Interviewer: What is the target, and where does the binder sit?

Designer: It is a TPR repeat protein from Pseudomonadota, possibly one domain of a larger chain. A helical minibinder of 63 residues lies against its N-terminal helices. Every structure and outcome here is a computed prediction, with nothing measured.

Interviewer: The target sequence is: MMSAESIRYLREQGRHEDARNLAVQLTEDFPTDAELQYEAACVHDYLGLEAEAVPYYLNAISGELSETLLRGAYLGLGSTYRALGEYMLALNTFDEGLAQFPDAHELHVFKAMALFNVGESRQSVETLLKVIAATSQDPYVQEYRRAIALYSEDLTRTWRE

The starting binder, our first template, is: KKKSLNEEVFFIFLEFMYQKLKTNYNESDLDELRQLLERYKEKGMPEEFISGLEQLISYFESR

Predicted complex (target, then binder):
Amino acid sequence: MMSAESIRYLREQGRHEDARNLAVQLTEDFPTDAELQYEAACVHDYLGLEAEAVPYYLNAISGELSETLLRGAYLGLGSTYRALGEYMLALNTFDEGLAQFPDAHELHVFKAMALFNVGESRQSVETLLKVIAATSQDPYVQEYRRAIALYSEDLTRTWRE
Amino acid sequence: KKKSLNEEVFFIFLEFMYQKLKTNYNESDLDELRQLLERYKEKGMPEEFISGLEQLISYFESR
């Protein structure tokens, strides 16, 4: 949407509070425009106004977003919940996104951070190892891909005999 | 507590819209401005905002 582009324009110029001022007005003027809701969420999130970003993200997700923006909205909302200390809401949000985008590595990475926050350290590290094994382009990491994948299935296993 | 739209910010928005329409005219973008004008009249927004929208719309309608 053209109005969403104007918000991004102000942000690109470093005018973040002005972008917020405009986004608040434009979302009131066009309350069902999901892209405007998403841009309003992002600018609030950037400014550290996480609690205020949440309803904008929820409105964006409930509307019509492209797949790229919808993935971004799940990532943004989950990360925002995590910043607010709402770790279970963050995990639920990432899981909803992963139900639609199961290969979204960025969602897995942010979920792993929330898993750490709730004390699921083994699952957190196992998740990150799976992402590393699947995505790393470093030749030295690739050399150990099979070992990394093996340990990602049970990181706590030891062989002390 | 509601924050009012800053006048400078709104006129930057209008300048952005002017440049976009001037560079790549699109009737759908002009329709968005018409919808915005009608909402601002309904809400009783400041006259300078309403006038700015009217002038911008009229400029492209006259071409």

What happens with binder swaps F13L+R39Q?

Designer: The mutant ranks far lower, with no reliable pose. In the template, F13 in helix 1 rests on target S6 and L22, while R39 in helix 2 hydrogen bonds to the backbone of target D29 and lies against F30. Both replacements have less reach, and either could be responsible.

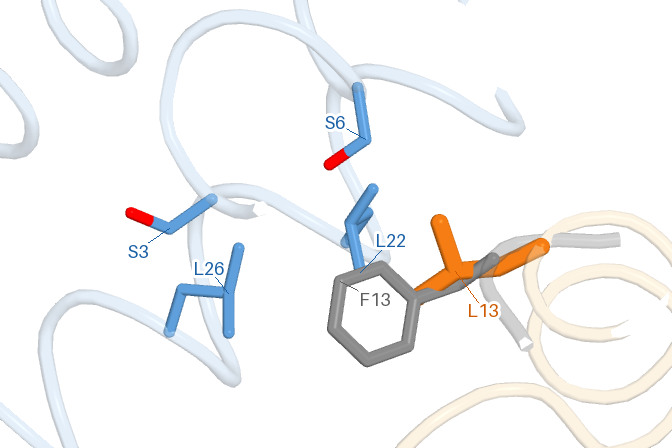
F13L near target S3, S6, L22 and L26, with the old side chain gray, the new one orange and target residues blue. These views use one predicted model apiece and draw its polar contacts as dashes; only those that persist from model to model count as bonds in the text.

Interviewer: And S58E, in helix 3?

Designer: Its rank is essentially unchanged. Neither serine nor glutamate keeps contact with the target, so the template stays.

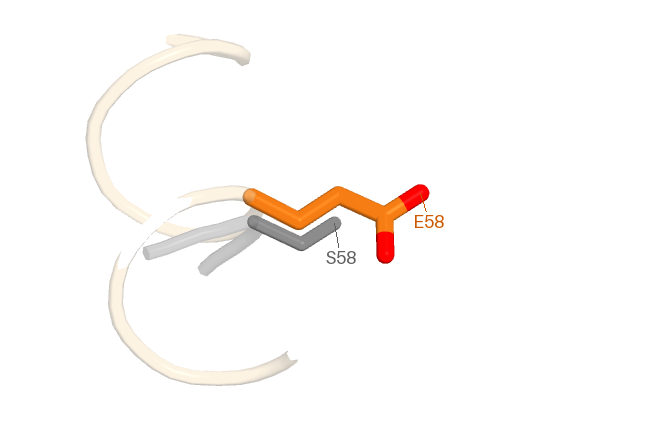
S58E, with no target residue close enough to draw.

Interviewer: What about L5F+D29Y+E32D+Y40K?

Designer: That ranks far lower, and its placement is uncertain. Binder L5, in the opening loop, normally sits on target N21, L22 and Q25. In helix 2, binder D29 and E32 touch target M2, E32 also hydrogen bonds to target S3, and Y40 hydrogen bonds to target D29. With so much disturbed, no single swap can be blamed.

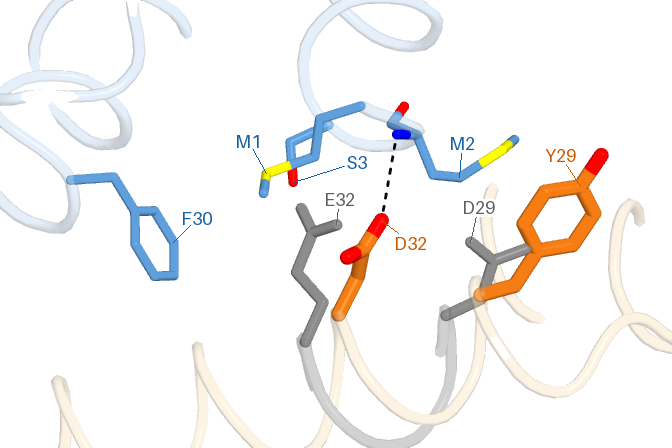
E32D and D29Y near target M1, M2, S3 and F30.

Interviewer: How does M17Y+K20N+Q35K+R39Y fare?

Designer: Far lower than the template, without a dependable pose. Binder M17 and K20 cover target M2, and K20 forms a salt bridge with target E5 that neutral asparagine cannot make. The mutant also replaces R39 and Q35, which only grazes target F30. Their effects cannot be separated.

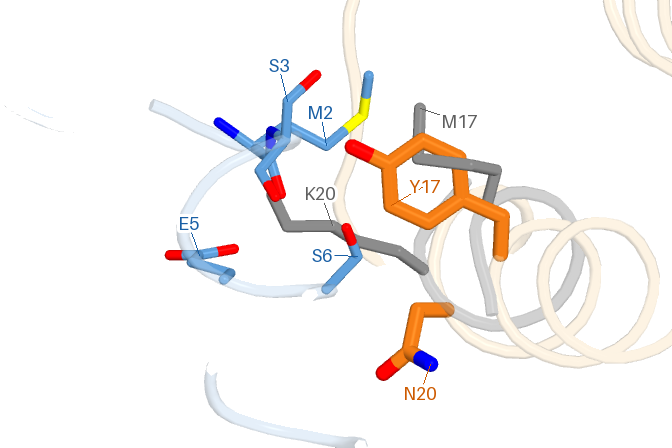
M17Y and K20N, laid onto the earlier design's pose, near target M2, S3, E5 and S6.

Interviewer: What does K43R do in helix 2?

Designer: It ranks lower. Lysine forms a salt bridge with target D29. Arginine keeps that, adds one with target E28 and hydrogen bonds to Q25. However, binder Y40 loses its hydrogen bond to target D29, and binder E32 stops resting on target F30. Those losses may outweigh the gains, so K43 stays.

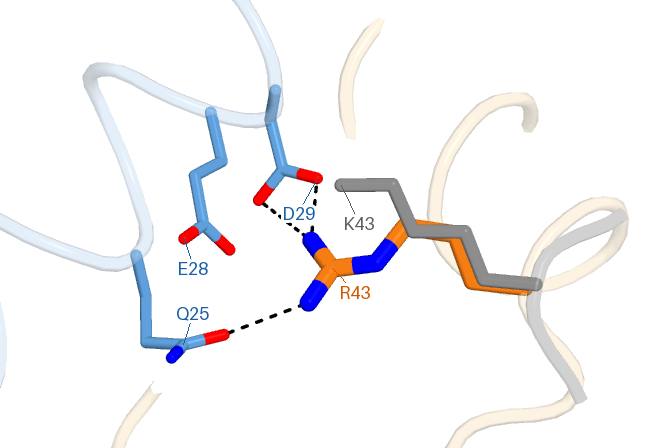
K43R with target Q25, E28 and D29.

Interviewer: And F16A, in helix 1?

Designer: This mutant ranks higher and becomes the template. Phenylalanine lies against target E5, S6 and Y9, whereas alanine just brushes S3 and S6. Binder I12 now settles on target Y9 and L10, although binder S4 and N6 lose backbone hydrogen bonds to target N21, and F13 leaves target S6. My inference is that removing the ring lets the helix seat differently, bringing I12 onto a hydrophobic patch.

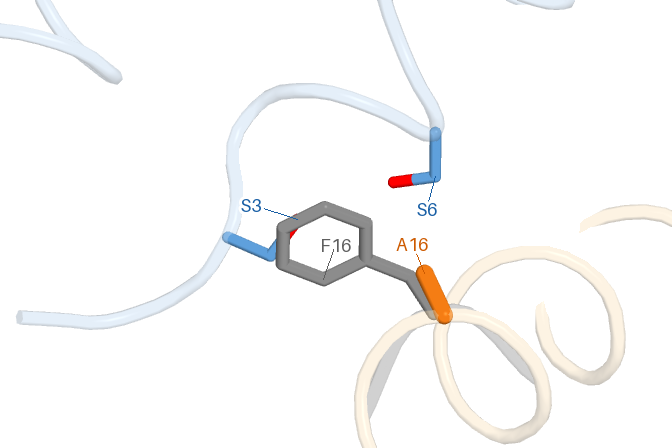
F16A near target S3 and S6, with the old binder laid onto the new pose.

Interviewer: What comes of I12K+M17T+D29E+E32K?

Designer: It ranks far lower, and no clear pose emerges. Lysine puts a charge where I12 meets target Y9 and L10, a plausible cost. But binder M17, D29 and E32 all touch target M2 and change too, so the cause remains open.

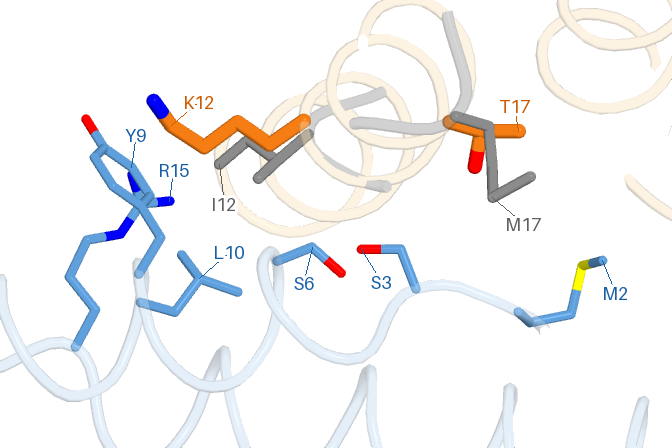
I12K and M17T, laid onto the earlier design's pose, near target M2, S3, S6, Y9, L10 and R15.

Interviewer: What about D29E+I57V?

Designer: The pair ranks higher, and both swaps carry forward. Binder D29 touches target M2 and hydrogen bonds to the backbone of M1. The longer glutamate keeps the M2 contact but lacks that bond here. Binder position 57, in helix 3, has no lasting target contact either way. The contacts don't explain the gain or assign it to either swap.

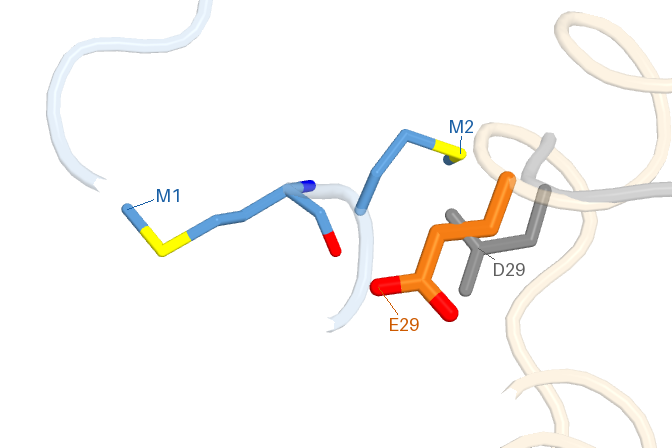
Binder swap D29E beside target M1 and M2.

Interviewer: And F10L, in helix 1?

Designer: That ranks far lower, with no trustworthy pose. Binder F10 only skims target L22, so its direct contact hardly accounts for the drop. The ring may support the binder's own fold.

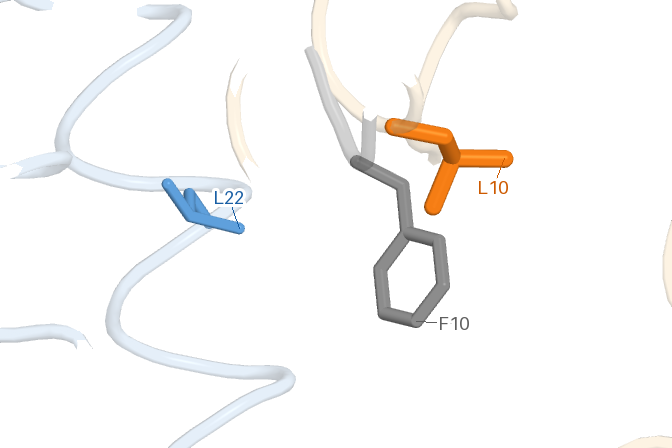
F10L near target L22.

Interviewer: How does S4N+E8F+F13A+E32V compare?

Designer: It falls far lower in rank and cannot be placed with confidence. E8F removes the charge that pairs with target R15, and F13A removes a ring now lying on target L22, L26 and F30. Either could hurt, though the swaps at binder S4, near target N21, and E32, on target M2, might contribute.

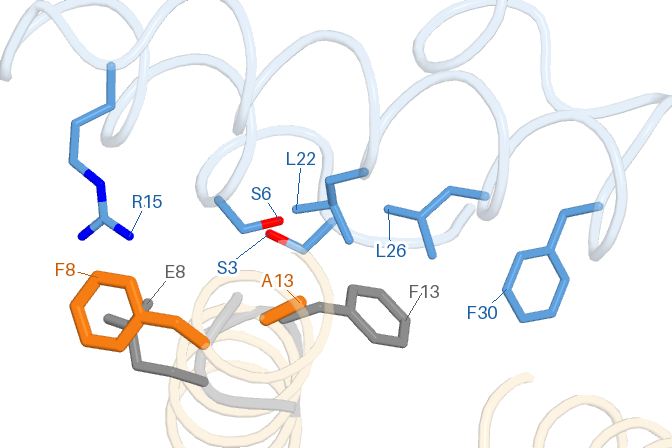
F13A and E8F, laid onto the earlier design's pose, near target S3, S6, R15, L22, L26 and F30.

Interviewer: And L5K+L36S?

Designer: Far lower, with the pose unresolved. Binder L5 covers target N21, L22 and Q25, and L36 in helix 2 covers target D29 and F30. A charged lysine and a small polar serine probably replace that nonpolar packing poorly, but neither is tested alone.

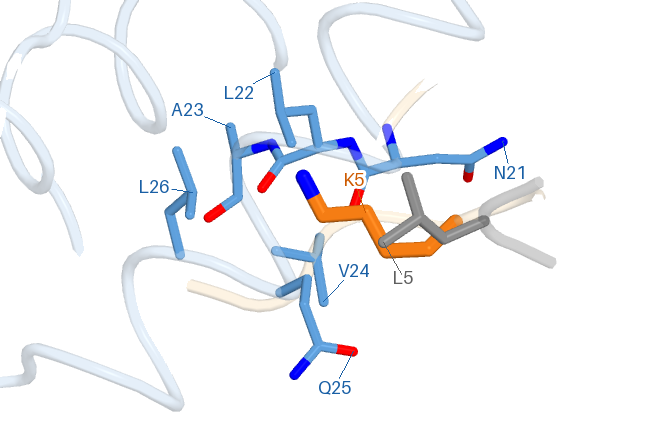
L5K, laid onto the earlier design's pose, beside target N21 through L26.

Interviewer: What does E32A do?

Designer: It ranks higher, giving us a new template. Glutamate presses on target M2, while alanine lightly touches M2 and F30. Elsewhere, binder K3 loses a backbone hydrogen bond to target N21. A small, uncharged residue may suit the space beside those nonpolar side chains, and alanine also favors a helix.

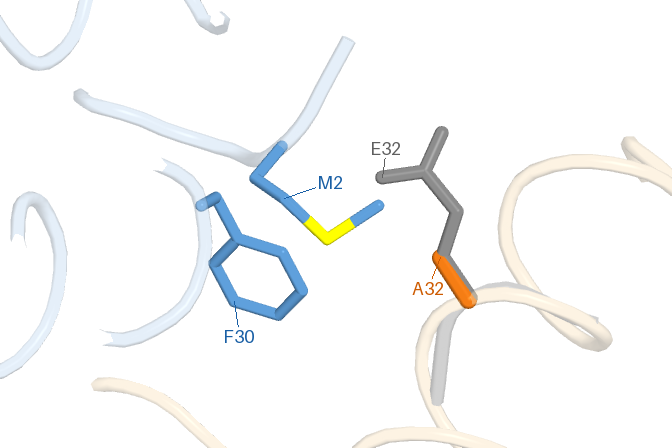
E32A near target M2 and F30.

Interviewer: What about N6S, in the opening loop?

Designer: The mutant ranks far lower and has no convincing pose. Binder N6 makes only glancing contact with target D18, which doesn't explain so large an effect in this template.

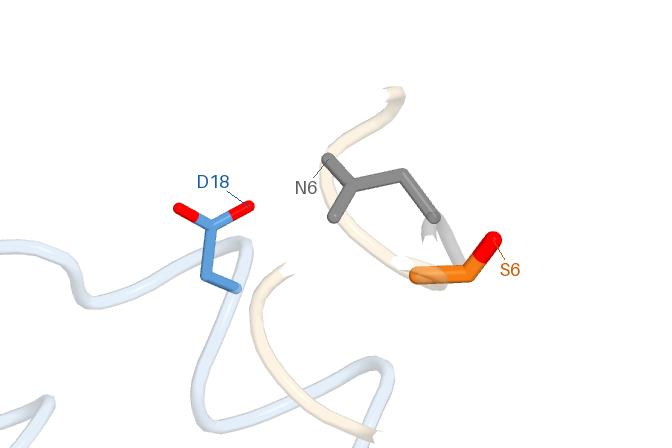
N6S, laid onto the earlier design's pose, near target D18.

Interviewer: And I12L+R39Q?

Designer: This also ranks far lower, its placement in doubt. Binder I12 fits against target S6, Y9 and L10, and leucine branches differently. Glutamine may fall short of the target D29 backbone that R39 reaches. Either swap could matter.

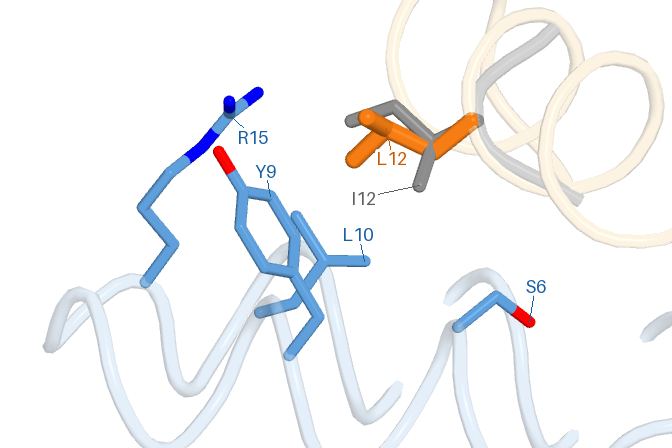
I12L, laid onto the earlier design's pose, near target S6, Y9, L10 and R15.

Interviewer: What happens with R39M alone?

Designer: It ranks far lower, with no reliable pose. Methionine is long, but its side chain cannot donate arginine's hydrogen bond to the backbone of target D29. This isolates the position and suggests that arginine's reach and charged tip matter, consistent with the mutants carrying glutamine or tyrosine there.

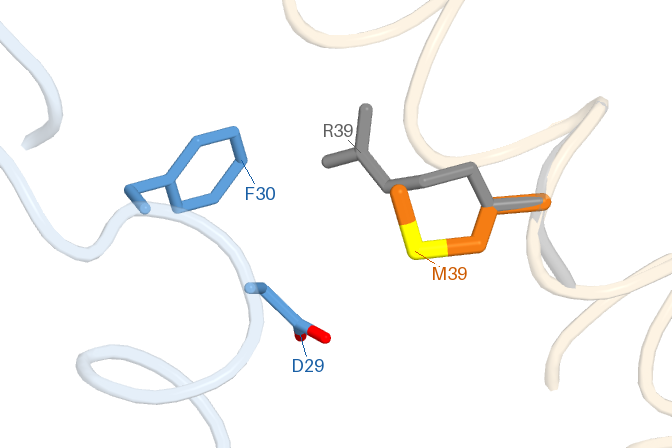
R39M, laid onto the earlier design's pose, near target D29 and F30.

Interviewer: How about K1N+Y40R?

Designer: The rank is far lower and the pose uncertain. Binder K1, at the chain's tip, has no stable target contact in this template. Y40 lies against target D29 and hydrogen bonds to it and Q25. Arginine can donate hydrogen bonds but lacks the aromatic ring, so I suspect Y40R, though it is not isolated.

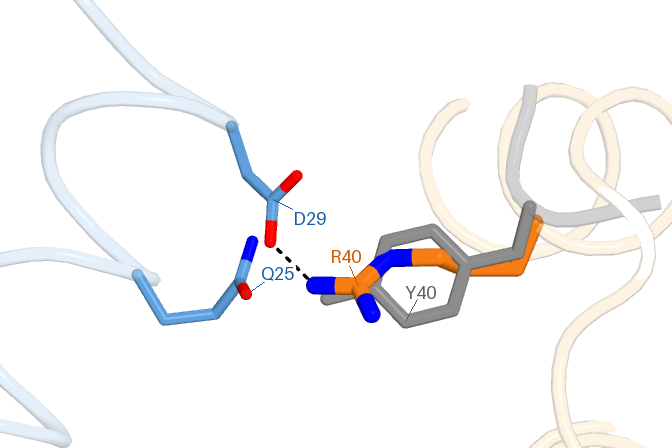
Y40R near target Q25 and D29.

Interviewer: And S4K+N6S+I12M+T23K?

Designer: It ranks higher, and all these swaps enter the template. Binder K4 keeps serine's backbone hydrogen bond to target N21, binder S6 gives up the faint touch on target D18, and position 23 in helix 1 stays clear of the target. M12 retains isoleucine's contacts with target Y9 and L10 and forms a backbone hydrogen bond with target S6. Binder F13 gains such a bond too, plus packing on target M2 and F30.

Flexible methionine may let helix 1 nestle in more closely, but the credit belongs to the group. N6S ranks far lower alone, so its effect evidently depends on the accompanying swaps.

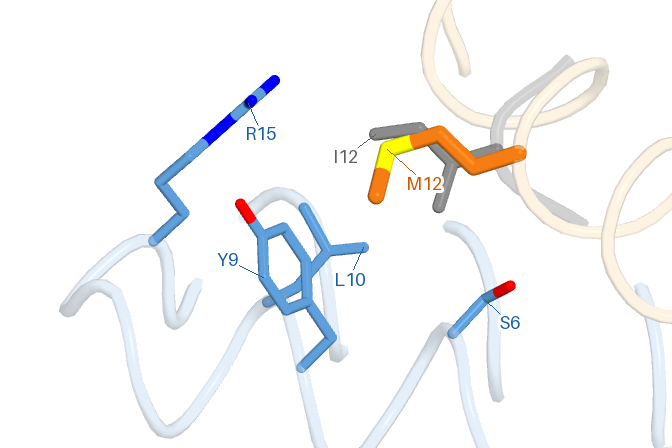
I12M with target S6, Y9, L10 and R15.

Interviewer: What about K20F, in helix 1?

Designer: That ranks far lower, lacking a credible pose. Binder K20 hydrogen bonds to the backbone of target M1 and rests on S3. Phenylalanine's ring cannot make that bond and may crowd the target's N-terminus.

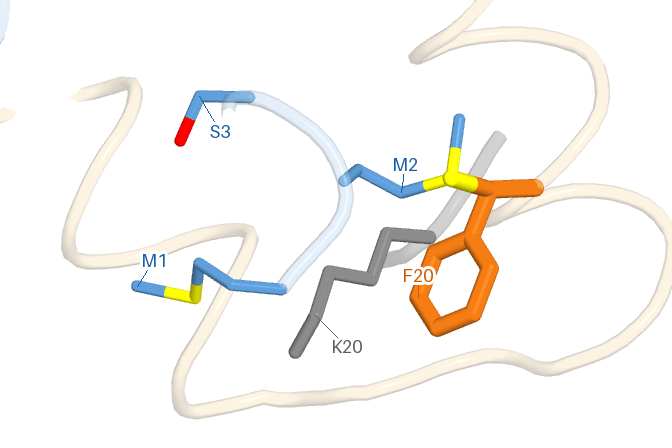
K20F near target M1, M2 and S3.

Interviewer: Which design is best overall?

Designer: The template carrying S4K+N6S+I12M+F16A+T23K+D29E+E32A+I57V. It ranks far higher than the start, and its interface is predicted with confidence. Its sequence is: KKKKLSEEVFFMFLEAMYQKLKKNYNESELDALRQLLERYKEKGMPEEFISGLEQLVSYFESR

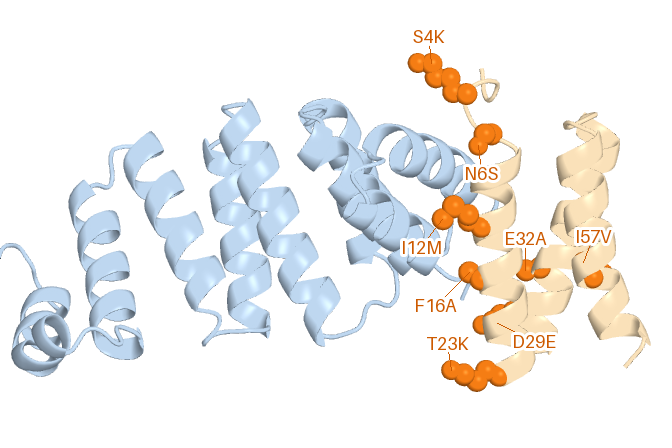
The final complex, with the target pale blue, the binder pale orange and side chains that differ from the start as orange spheres.

Interviewer: So what does this target want from a binder?

Designer: The predictions favor a nonpolar center. Binder L5 and V9 cover target L22, M12 meets target Y9 and L10, and aromatic F13 spans target M2, L22, L26 and F30. Binder M17 and L33 lie on target M2, and L36 on target F30.

Around that, they favor polar side chains with reach: binder K20 and E29 to the backbone of target M1, R39 to the backbone of target D29, and Y40 to target Q25 and D29. Binder E8 pairs with target R15, and K1 with target E28. Many of these roles rest on modelled contacts or combined swaps.

Single swaps give the clearest guidance. In the binder, they favor small alanine at 16 and 32, and keeping F10, K20, R39 and K43. They argue against nonpolar replacements at 20 and 39, against N6S on its own, and against adding contacts at the expense of those nearby.